The surface this nanobody covers on its target, an Immunity protein 43 domain-containing protein from Capnocytophaga, centers on a helix that mixes hydrophobic and polar side chains. A beta strand, several loops and part of a second helix complete the site. All structures and binding effects described here are inferred by computation, and none has been observed in an experiment.

Target sequence: MVNMDIYQLTDDFAYKTFTIIGEKVEYITLNGQPLIGSWKEKQGEVYKNYDNKGKRDGFDARICGGLFVMEKEKAILFVQRTNVKAELLPFKIINVKKDFVFINILNIVKSINFEGISPIKLGELTRNNDLYFYEEAGENILFRDALYTNMLYCTKELENIINELDIKGLALKKVGKVAPLPVFPKERNIFNR

Starting nanobody: EVQLLESGGGEVQPGGSLRLSCAASGFTLSDYYMSWYRQAPGKQREWVSYIFNSGSTMYAESVKGRFTISRDNAKNTLYLQMSSLRAEDTAVYYCAKIDGRDFEYVIGKIKLVWGQGTLVTVKP

Structure prediction before any mutation:
């Protein structure tokens, strides 16, 4: 698994997107903490304004700012194929025929290696899509990391599953790799000479 | 007790046809997503086909146009009709029940319940 690329699961921006309808639903957070105990079916709608003009209809899945949704039949297969622990939470997009669910991925892995580096250096690696992962990351098709629990990380195998299930609306963005963390030059505190 | 029993495997010449059956007991087959998988010697088990409780179907690219998944609800039996068989189709074929179905919430991993398998050999 050494040198295996790690990706973030994101939106394919060629597709239209949706919004949540109703006043208080904007506080939905999918970060691996269980929601099933208080969940009531949410509603959304596909935007019909000019901002969606020219974009494709018919997405099967979106990440939409951390609101991971998928068409219900495909979501069940997706969770099975990826071997993740998940909650599938009722969701209705009122202006499409497909039935949807939110997918709250529950498996959180301590996979990002930042041992011995400063928060500033870690932030730099994050912004530059140059994160270093432990080998445990490569053992998971799809997971959250303990550092960034609102993000969904994956291996290239997820792309194969997405293609096989014909899931439209998602993309992968490379963000790092499974590799030993390099030794970086020590940072000097200007007040500690 | 949930059980799946595959049958219909055997030896066949290239270009031949076989129909696999999967007799289900302990549950109503049409209430669940059902699938066929296969495992060639020395390889990982791979997906072949799904049938949803809606009746919609999906196929792996390698078998599209050659294999047909179907079910007979009265016999509680799943089928895989295979045609235009090739040497690379040689494998143990498994029927599987997908434990996720339409209900308000799912929590945890979605698991498969497997049959014991039936061997299909396509001669070189």
């Amino acid at each position: 698994m050494v040198n295996m690329d790690i990706y973030q699961l994101t939106d394919d921006f060629a597709y239209k997107t949706f919004t949540i309808i109703g006043e208080k639903v904007e506080y939905i957070t999918l970060n691996g903490q269980p929601l099933i105990g208080s969940w009531k079916e949410k509603q959304g709608e596909v935007y019909k304004n000019y901002d969606n003009k020219g974009k494709r209809d018919g997405f099967d899945a979106r990440i939409c700012g951390g609101l991971f949704v998928m068409e219900k039949e495909k979501a069940i297969l997706f969770v099975q194929r990826t071997n993740v622990k998940a909650e599938l939470l009722p969701f209705k997009i009122i202006n499409v025929k497909k039935d949807f669910v939110f997918i709250n991925i529950l498996n959180i892995v301590k996979s990002i290696n930042f041992e011995g580096i400063s928060p500033i250096k870690l932030g730099e690696l994050t912004r530059n899509n140059d994160l270093y992962f432990y080998e445990e990351a490569g053992e998971n098709i799809l997971f959250r990391d303990a550092l960034y629990t609102n993000m969904l990380y994956c291996t290239k195998e997820l792309e194969n599953i997405i293609n096989e299930l014909d899931i439209k609306g998602l993309a992968l963005k490379k963000v790092g790799k499974v590799a030993p963390l390099p030794v970086f030059p020590k940072e000097r505190n200007i007040f500690n000479r | 007790e949930v059980q799946l029993l595959e049958s219909g495997g055997g030896e066949v010449q290239p270009g031949g046809s076989l129909r696999l059956s999967c007799a289900a007991s302990g549950f109503t087959l049409s209430d669940y997503y059902m699938s066929w998988y296969r495992q060639a010697p020395g390889k990982q088990r791979e997906w072949v086909s799904y049938i949803f409780n809606s009746g919609s179907t999906m196929y792996a690219e390698s078998v599209k146009g050659r294999f047909t998944i179907s079910r007979d609800n009265a016999k509680n039996t799943l089928y895989l009709q295979m045609s235009s068989l090739r040497a690379e189709d040689t494998a143990v074929y498994y029927c599987a029940k997908i434990d996720g179905r339409d209900f308000e919430y799912v929590i945890g991993k979605i698991k498969l319940v497997w049959g014991q398998g039936t061997l299909v050999t396509v001669k070189p």

Residues are numbered sequentially along each chain, without an antibody numbering scheme. In the starting model, the binder's CDR1 and CDR2 loops meet target helix residues E73, I76 and L77, while its framework reaches target Q80, R81 and E164. CDR3 touches the same helix and also runs along the target strand that includes A86 and L88. Each variant below mutates the binder and is compared with the parent sequence, meaning the best design up to that point.

Y33->F/R101->D/L112->F is computed to be unfavorable. In the parent, Y33 of CDR1 rests against target E73 and I76, while in CDR3, R101 grazes target I76 and L112 meets target Q80. The variant removes a hydroxyl, reverses a charge and adds bulk all at once. It cannot be placed reliably on the target, so the cause stays open.

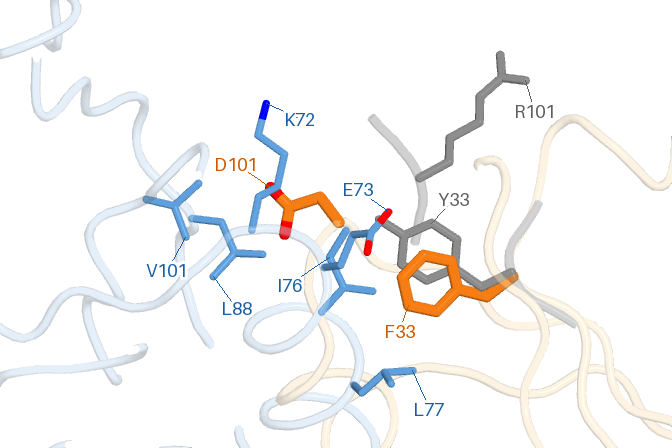
Y33->F and R101->D are overlaid on the parent's pose near target E73, I76 and L77, with old side chains in gray, new ones in orange and target residues in blue. Only one of the repeated predictions is pictured each time, with dashes for its possible hydrogen bonds; a bond that most other predictions lack is treated as absent in the text.

Y50->F, in CDR2, is also computed to be unfavorable. The tyrosine lies against target L77, whereas the phenylalanine variant has no dependable binding mode. Since only the hydroxyl is removed, that polar group probably matters.

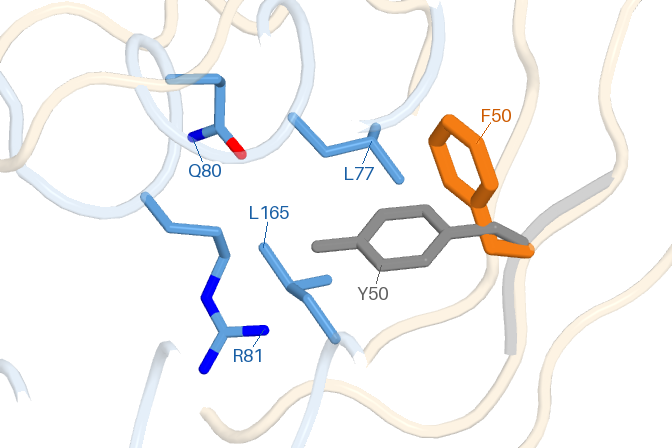
Y50->F is overlaid on the parent's pose beside target L77, Q80, R81 and L165.

The CDR3 mutation I107->V is computed to be favorable, and it enters the parent sequence. Both side chains contact target I36 and E87, so the contacts do not explain the gain. Valine keeps the branched hydrophobic shape with one carbon fewer and may simply fit more comfortably.

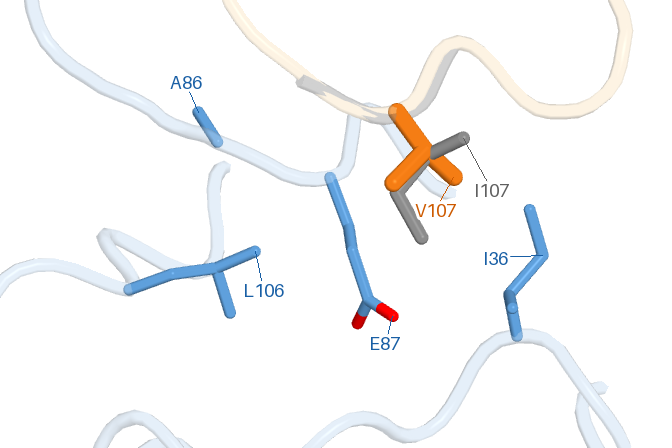
I107->V is shown with target I36, A86, E87 and L106.

M58->Y is computed to be strongly unfavorable. This CDR2 methionine leans on target L165 in the second helix, and with tyrosine the complex becomes uncertain. A rigid ring may be harder to accommodate than a flexible chain, at least in this sequence background.

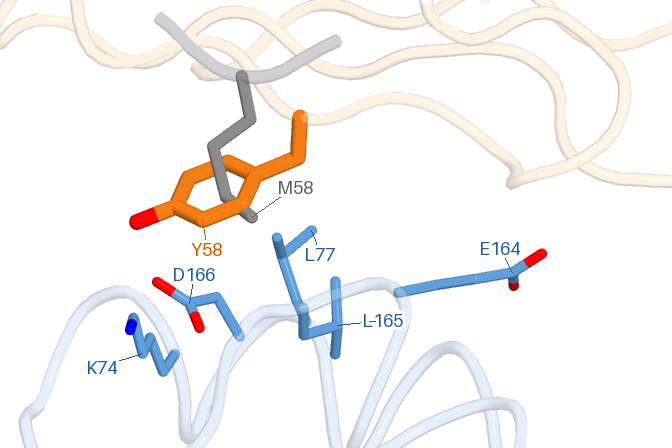
M58->Y appears among target K74, L77, L165 and D166.

N53->K/M58->Y/V106->F is computed to be strongly favorable, and all three mutations are carried forward. Binder Y58 now reaches target K74 and D166 as well as L165. Also in CDR2, K53 brushes target E73, where asparagine had no steady contact, and may offer some charge complementarity. In CDR3, F106 keeps both the packing and the backbone hydrogen bond that valine made with target L88.

Elsewhere, binder W47 gains contact with target R81 and E164, binder Y50 gains a hydrogen bond to target Q80, and binder K109 loses touch with target N83. The tyrosine that was costly alone thus belongs to a much better combination. Its effect appears to depend on one or both companions, and no single mutation can take the credit.

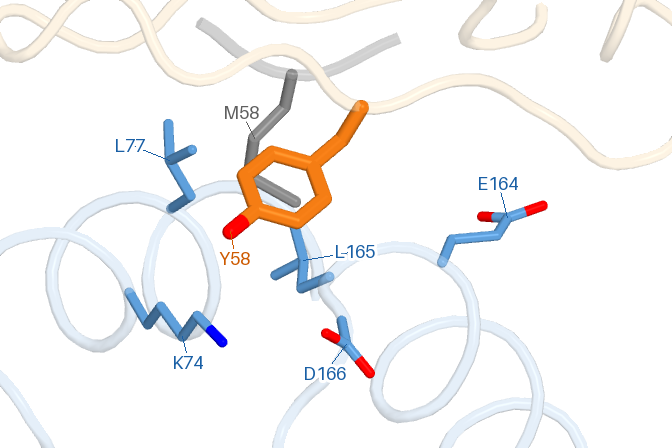
M58->Y, from the triple variant, is shown with target K74, L165 and D166.

Against this new parent, Y59->H/F103->L/K109->D is computed to be strongly unfavorable. Y59 of CDR2 only skims target E164, but in CDR3, F103 covers target I76 and K109 lies along target K85. No convincing complex emerges for the variant. Losing the ring over I76 is one plausible cost, though it cannot be separated from the other changes.

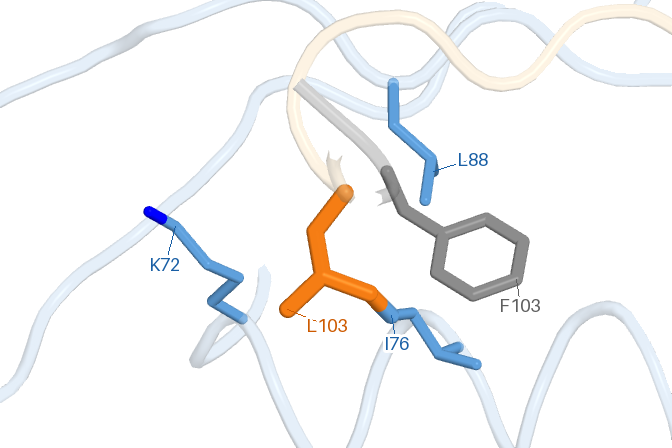
F103->L is shown near target K72, I76 and L88.

Y59->L is computed to be roughly neutral, and the parent stays as it is. The faint contact with target E164 disappears and leucine finds no steady replacement, which suggests that this position contributes little to the interface.

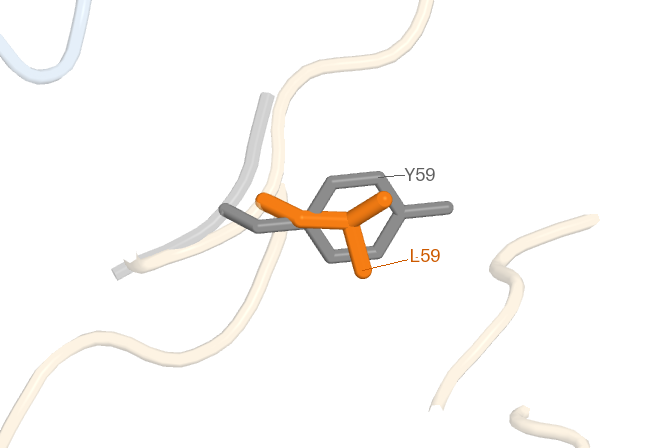
Y59->L is shown with no target residue close enough to draw.

For Y58->W, the effect is computed to be strongly unfavorable. Tyrosine fits among target K74, L165 and D166, while tryptophan leaves the binder's placement unresolved. Its double ring may be too large for that space.

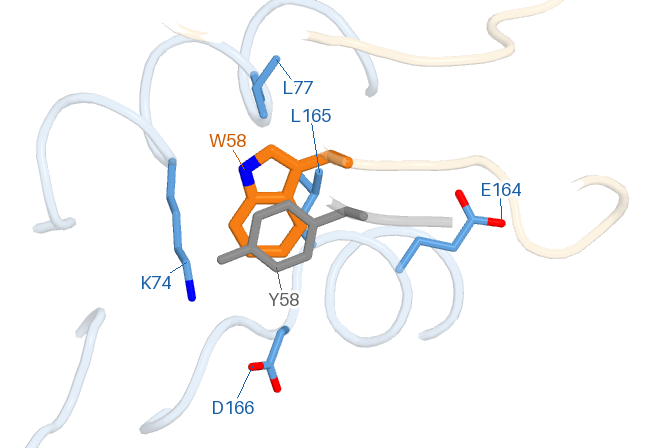
Y58->W is drawn beside target K74, L165 and D166.

Y58->E/E104->D/F106->I is computed to be unfavorable by a wide margin, with no trustworthy model of the complex. It replaces a ring with an acid near target D166, shortens the CDR3 side chain that forms a salt bridge with target K72, and reshapes the one against target L88. Charge repulsion, lost reach or poorer packing could each contribute.

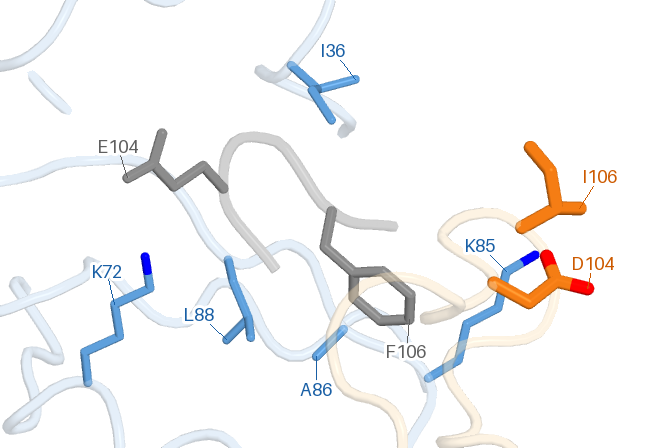
F106->I and E104->D are overlaid on the parent's pose near target I36, K72 and L88.

F52->Y/I98->M/G108->I is likewise computed to be strongly unfavorable. In the parent, F52 of CDR2 spans target E73, K74 and L77. In CDR3, I98 touches target I76 and L77, and G108 makes a backbone hydrogen bond with target A86. The variant has no well-defined fit, and the trouble could lie at the helix, the strand or both.

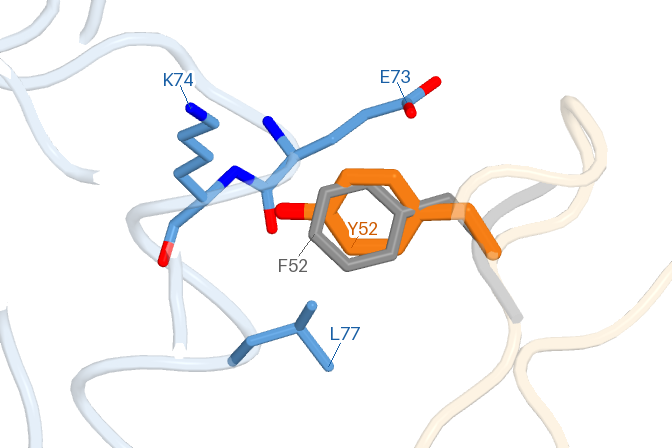
F52->Y is shown with target E73, K74 and L77.

Y50->L is computed to be highly unfavorable. In this parent, the tyrosine contacts target L77, R81 and L165 and hydrogen bonds to target Q80. Leucine offers neither the broad ring nor the hydroxyl, which may be why the variant finds no reliable seat on the helix.

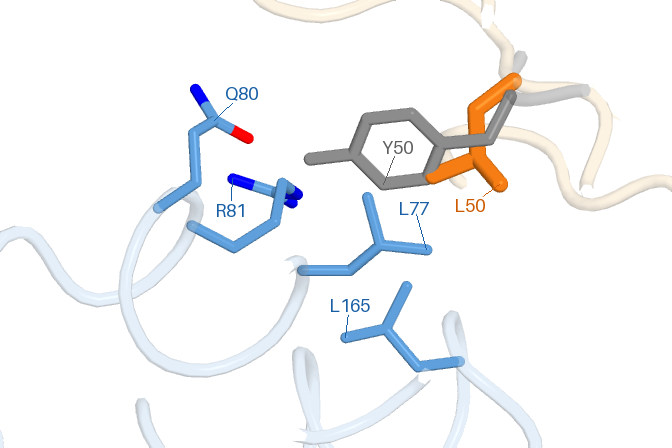
Y50->L appears with target L77, Q80, R81 and L165.

Together, S54->H/G108->L/K109->Q are computed to be strongly unfavorable. The parent's S54, in CDR2, hydrogen bonds to target E73 through both backbone and side chain, while binder G108 and K109 meet target A86 and K85. The variant's contacts are too uncertain to read, but enlarging two small residues so close to the target could cause crowding.

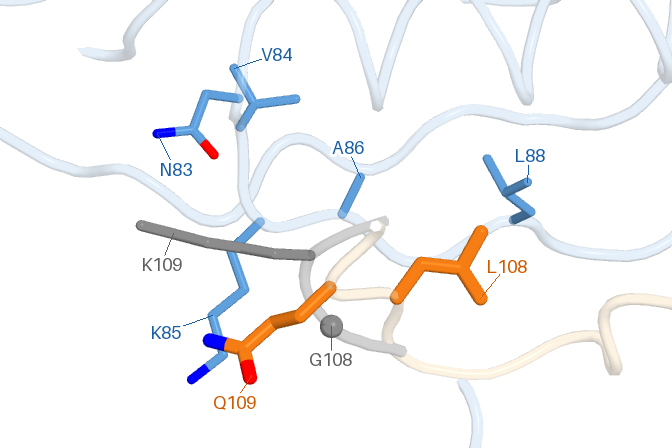
G108->L and K109->Q are shown along target N83, V84, K85 and A86.

Y58->F is computed to be about neutral, so tyrosine stays. Phenylalanine retains contact with target L165 and D166 but not K74, and the backbone of binder S54 loses its hydrogen bond to target E73. In this background, a single aromatic ring seems to matter more than its hydroxyl.

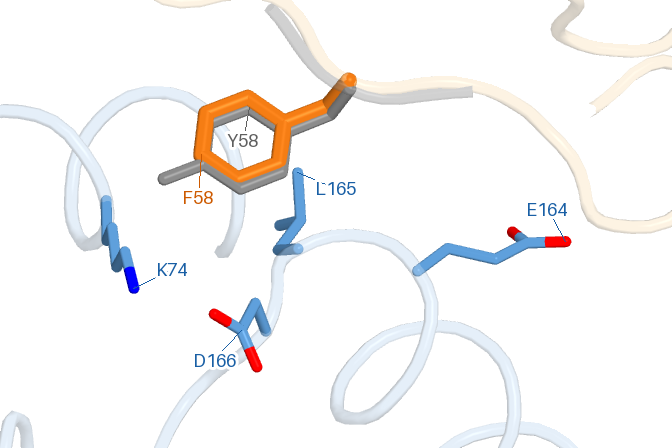
Y58->F is drawn with target K74, E164, L165 and D166.

On its own, G108->R is computed to be strongly unfavorable. Glycine pairs its backbone with that of target A86, whereas arginine yields no credible complex. A long side chain may obstruct the close approach that this pairing needs.

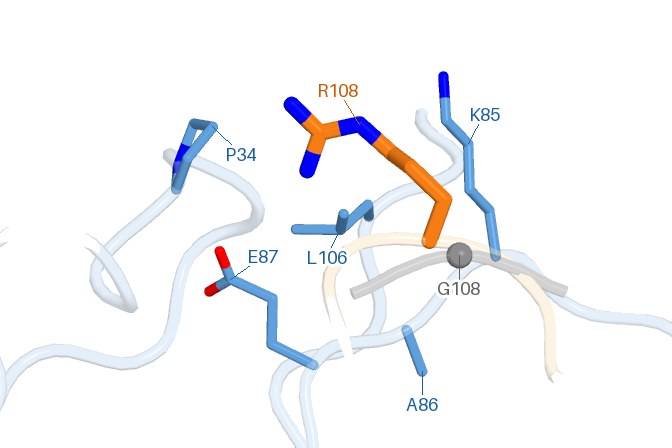
G108->R is shown near target K85, A86 and E87.

Y33->H/I98->F is computed to be favorable, and the pair joins the parent sequence. The smaller H33 keeps contact with target I76 and gives up E73, while the larger F98 adds target Q80 to its contacts with I76 and L77. The two size changes may complement each other over the helix, though neither is tested alone.

Their neighbors adjust too. Binder W47 reaches target L165, binder S56 hydrogen bonds to target E73, and binder F52 trades target K74 for I76. Binder Y50 loses its contacts with target R81 and L165.

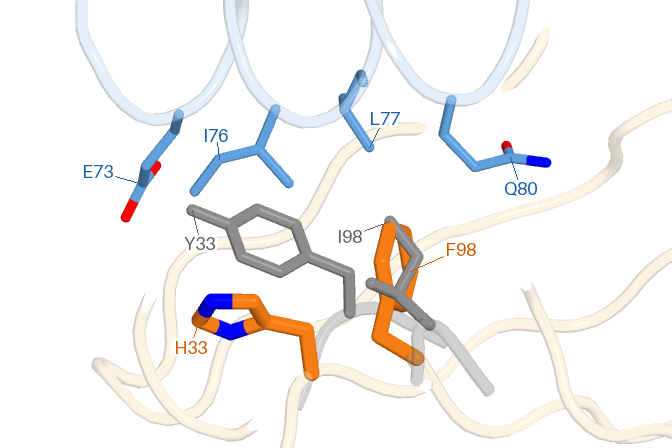
I98->F and Y33->H are shown with target E73, I76, L77 and Q80.

G108->A is computed to be strongly unfavorable. Just one added methyl group, at the residue that pairs with target A86, leaves the binding mode in doubt. Every tested replacement of this glycine fares badly, suggesting either no room for a side chain or a backbone shape that only glycine readily adopts.

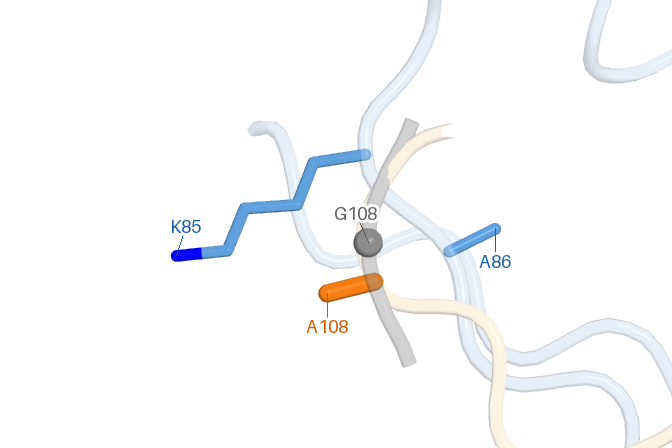
G108->A appears beside target K85 and A86.

Y50->E is computed to be markedly unfavorable. Glutamate still touches target L77 and hydrogen bonds to Q80, and binder S35, W47 and E61 gain contacts with target Q80, L77 and E164, respectively. However, binder F98 loses target I76 and L77, and binder W47 loses target E164. The added contacts apparently cannot make up for lost packing and a charge beside a hydrophobic patch.

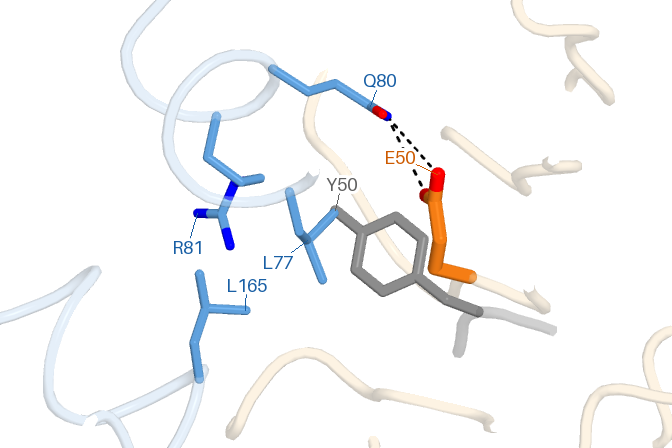
Y50->E is shown with target L77, Q80, R81 and L165.

The best design overall carries Y33->H/N53->K/M58->Y/I98->F/V106->F/I107->V. It is computed to be far more favorable than the start, and its interface is predicted with confidence.

Final nanobody: EVQLLESGGGEVQPGGSLRLSCAASGFTLSDYHMSWYRQAPGKQREWVSYIFKSGSTYYAESVKGRFTISRDNAKNTLYLQMSSLRAEDTAVYYCAKFDGRDFEYFVGKIKLVWGQGTLVTVKP

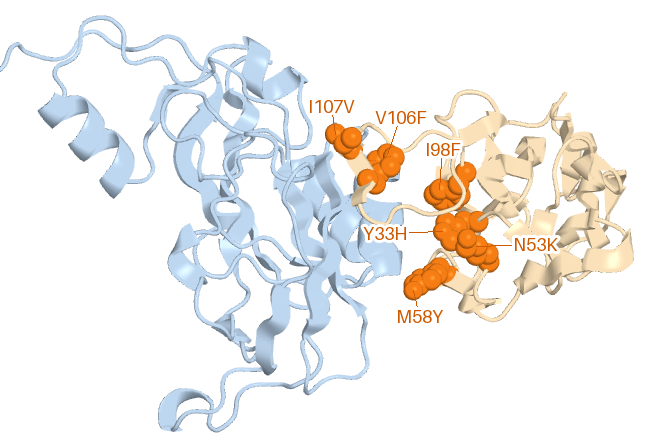
The whole final complex is shown with the target in pale blue, the binder in pale orange and the side chains that differ from the start as orange spheres.

For this target, the predictions favor aromatic and hydrophobic cover over helix residues I76 and L77, supplied by binder H33, Y50, F52, F98, F103 and I110. Polar partners surround that patch: binder Y37 and Y50 hydrogen bond to target Q80, binder S54 and S56 to target E73, and binder E104 pairs with target K72. Binder position 58 suits tyrosine or phenylalanine when K53 and F106 are present. In the final model its tyrosine lies against target E73, K74 and L77, while binder W47 covers target E164 and L165.

Along the strand, the predictions favor close backbone pairing with target A86 and L88, with aromatic side chains at binder positions 105 and 106, a compact valine at 107 and glycine at 108. They argue against tryptophan at 58, against giving up the ring or hydroxyl of Y50, and against adding even a small side chain at 108.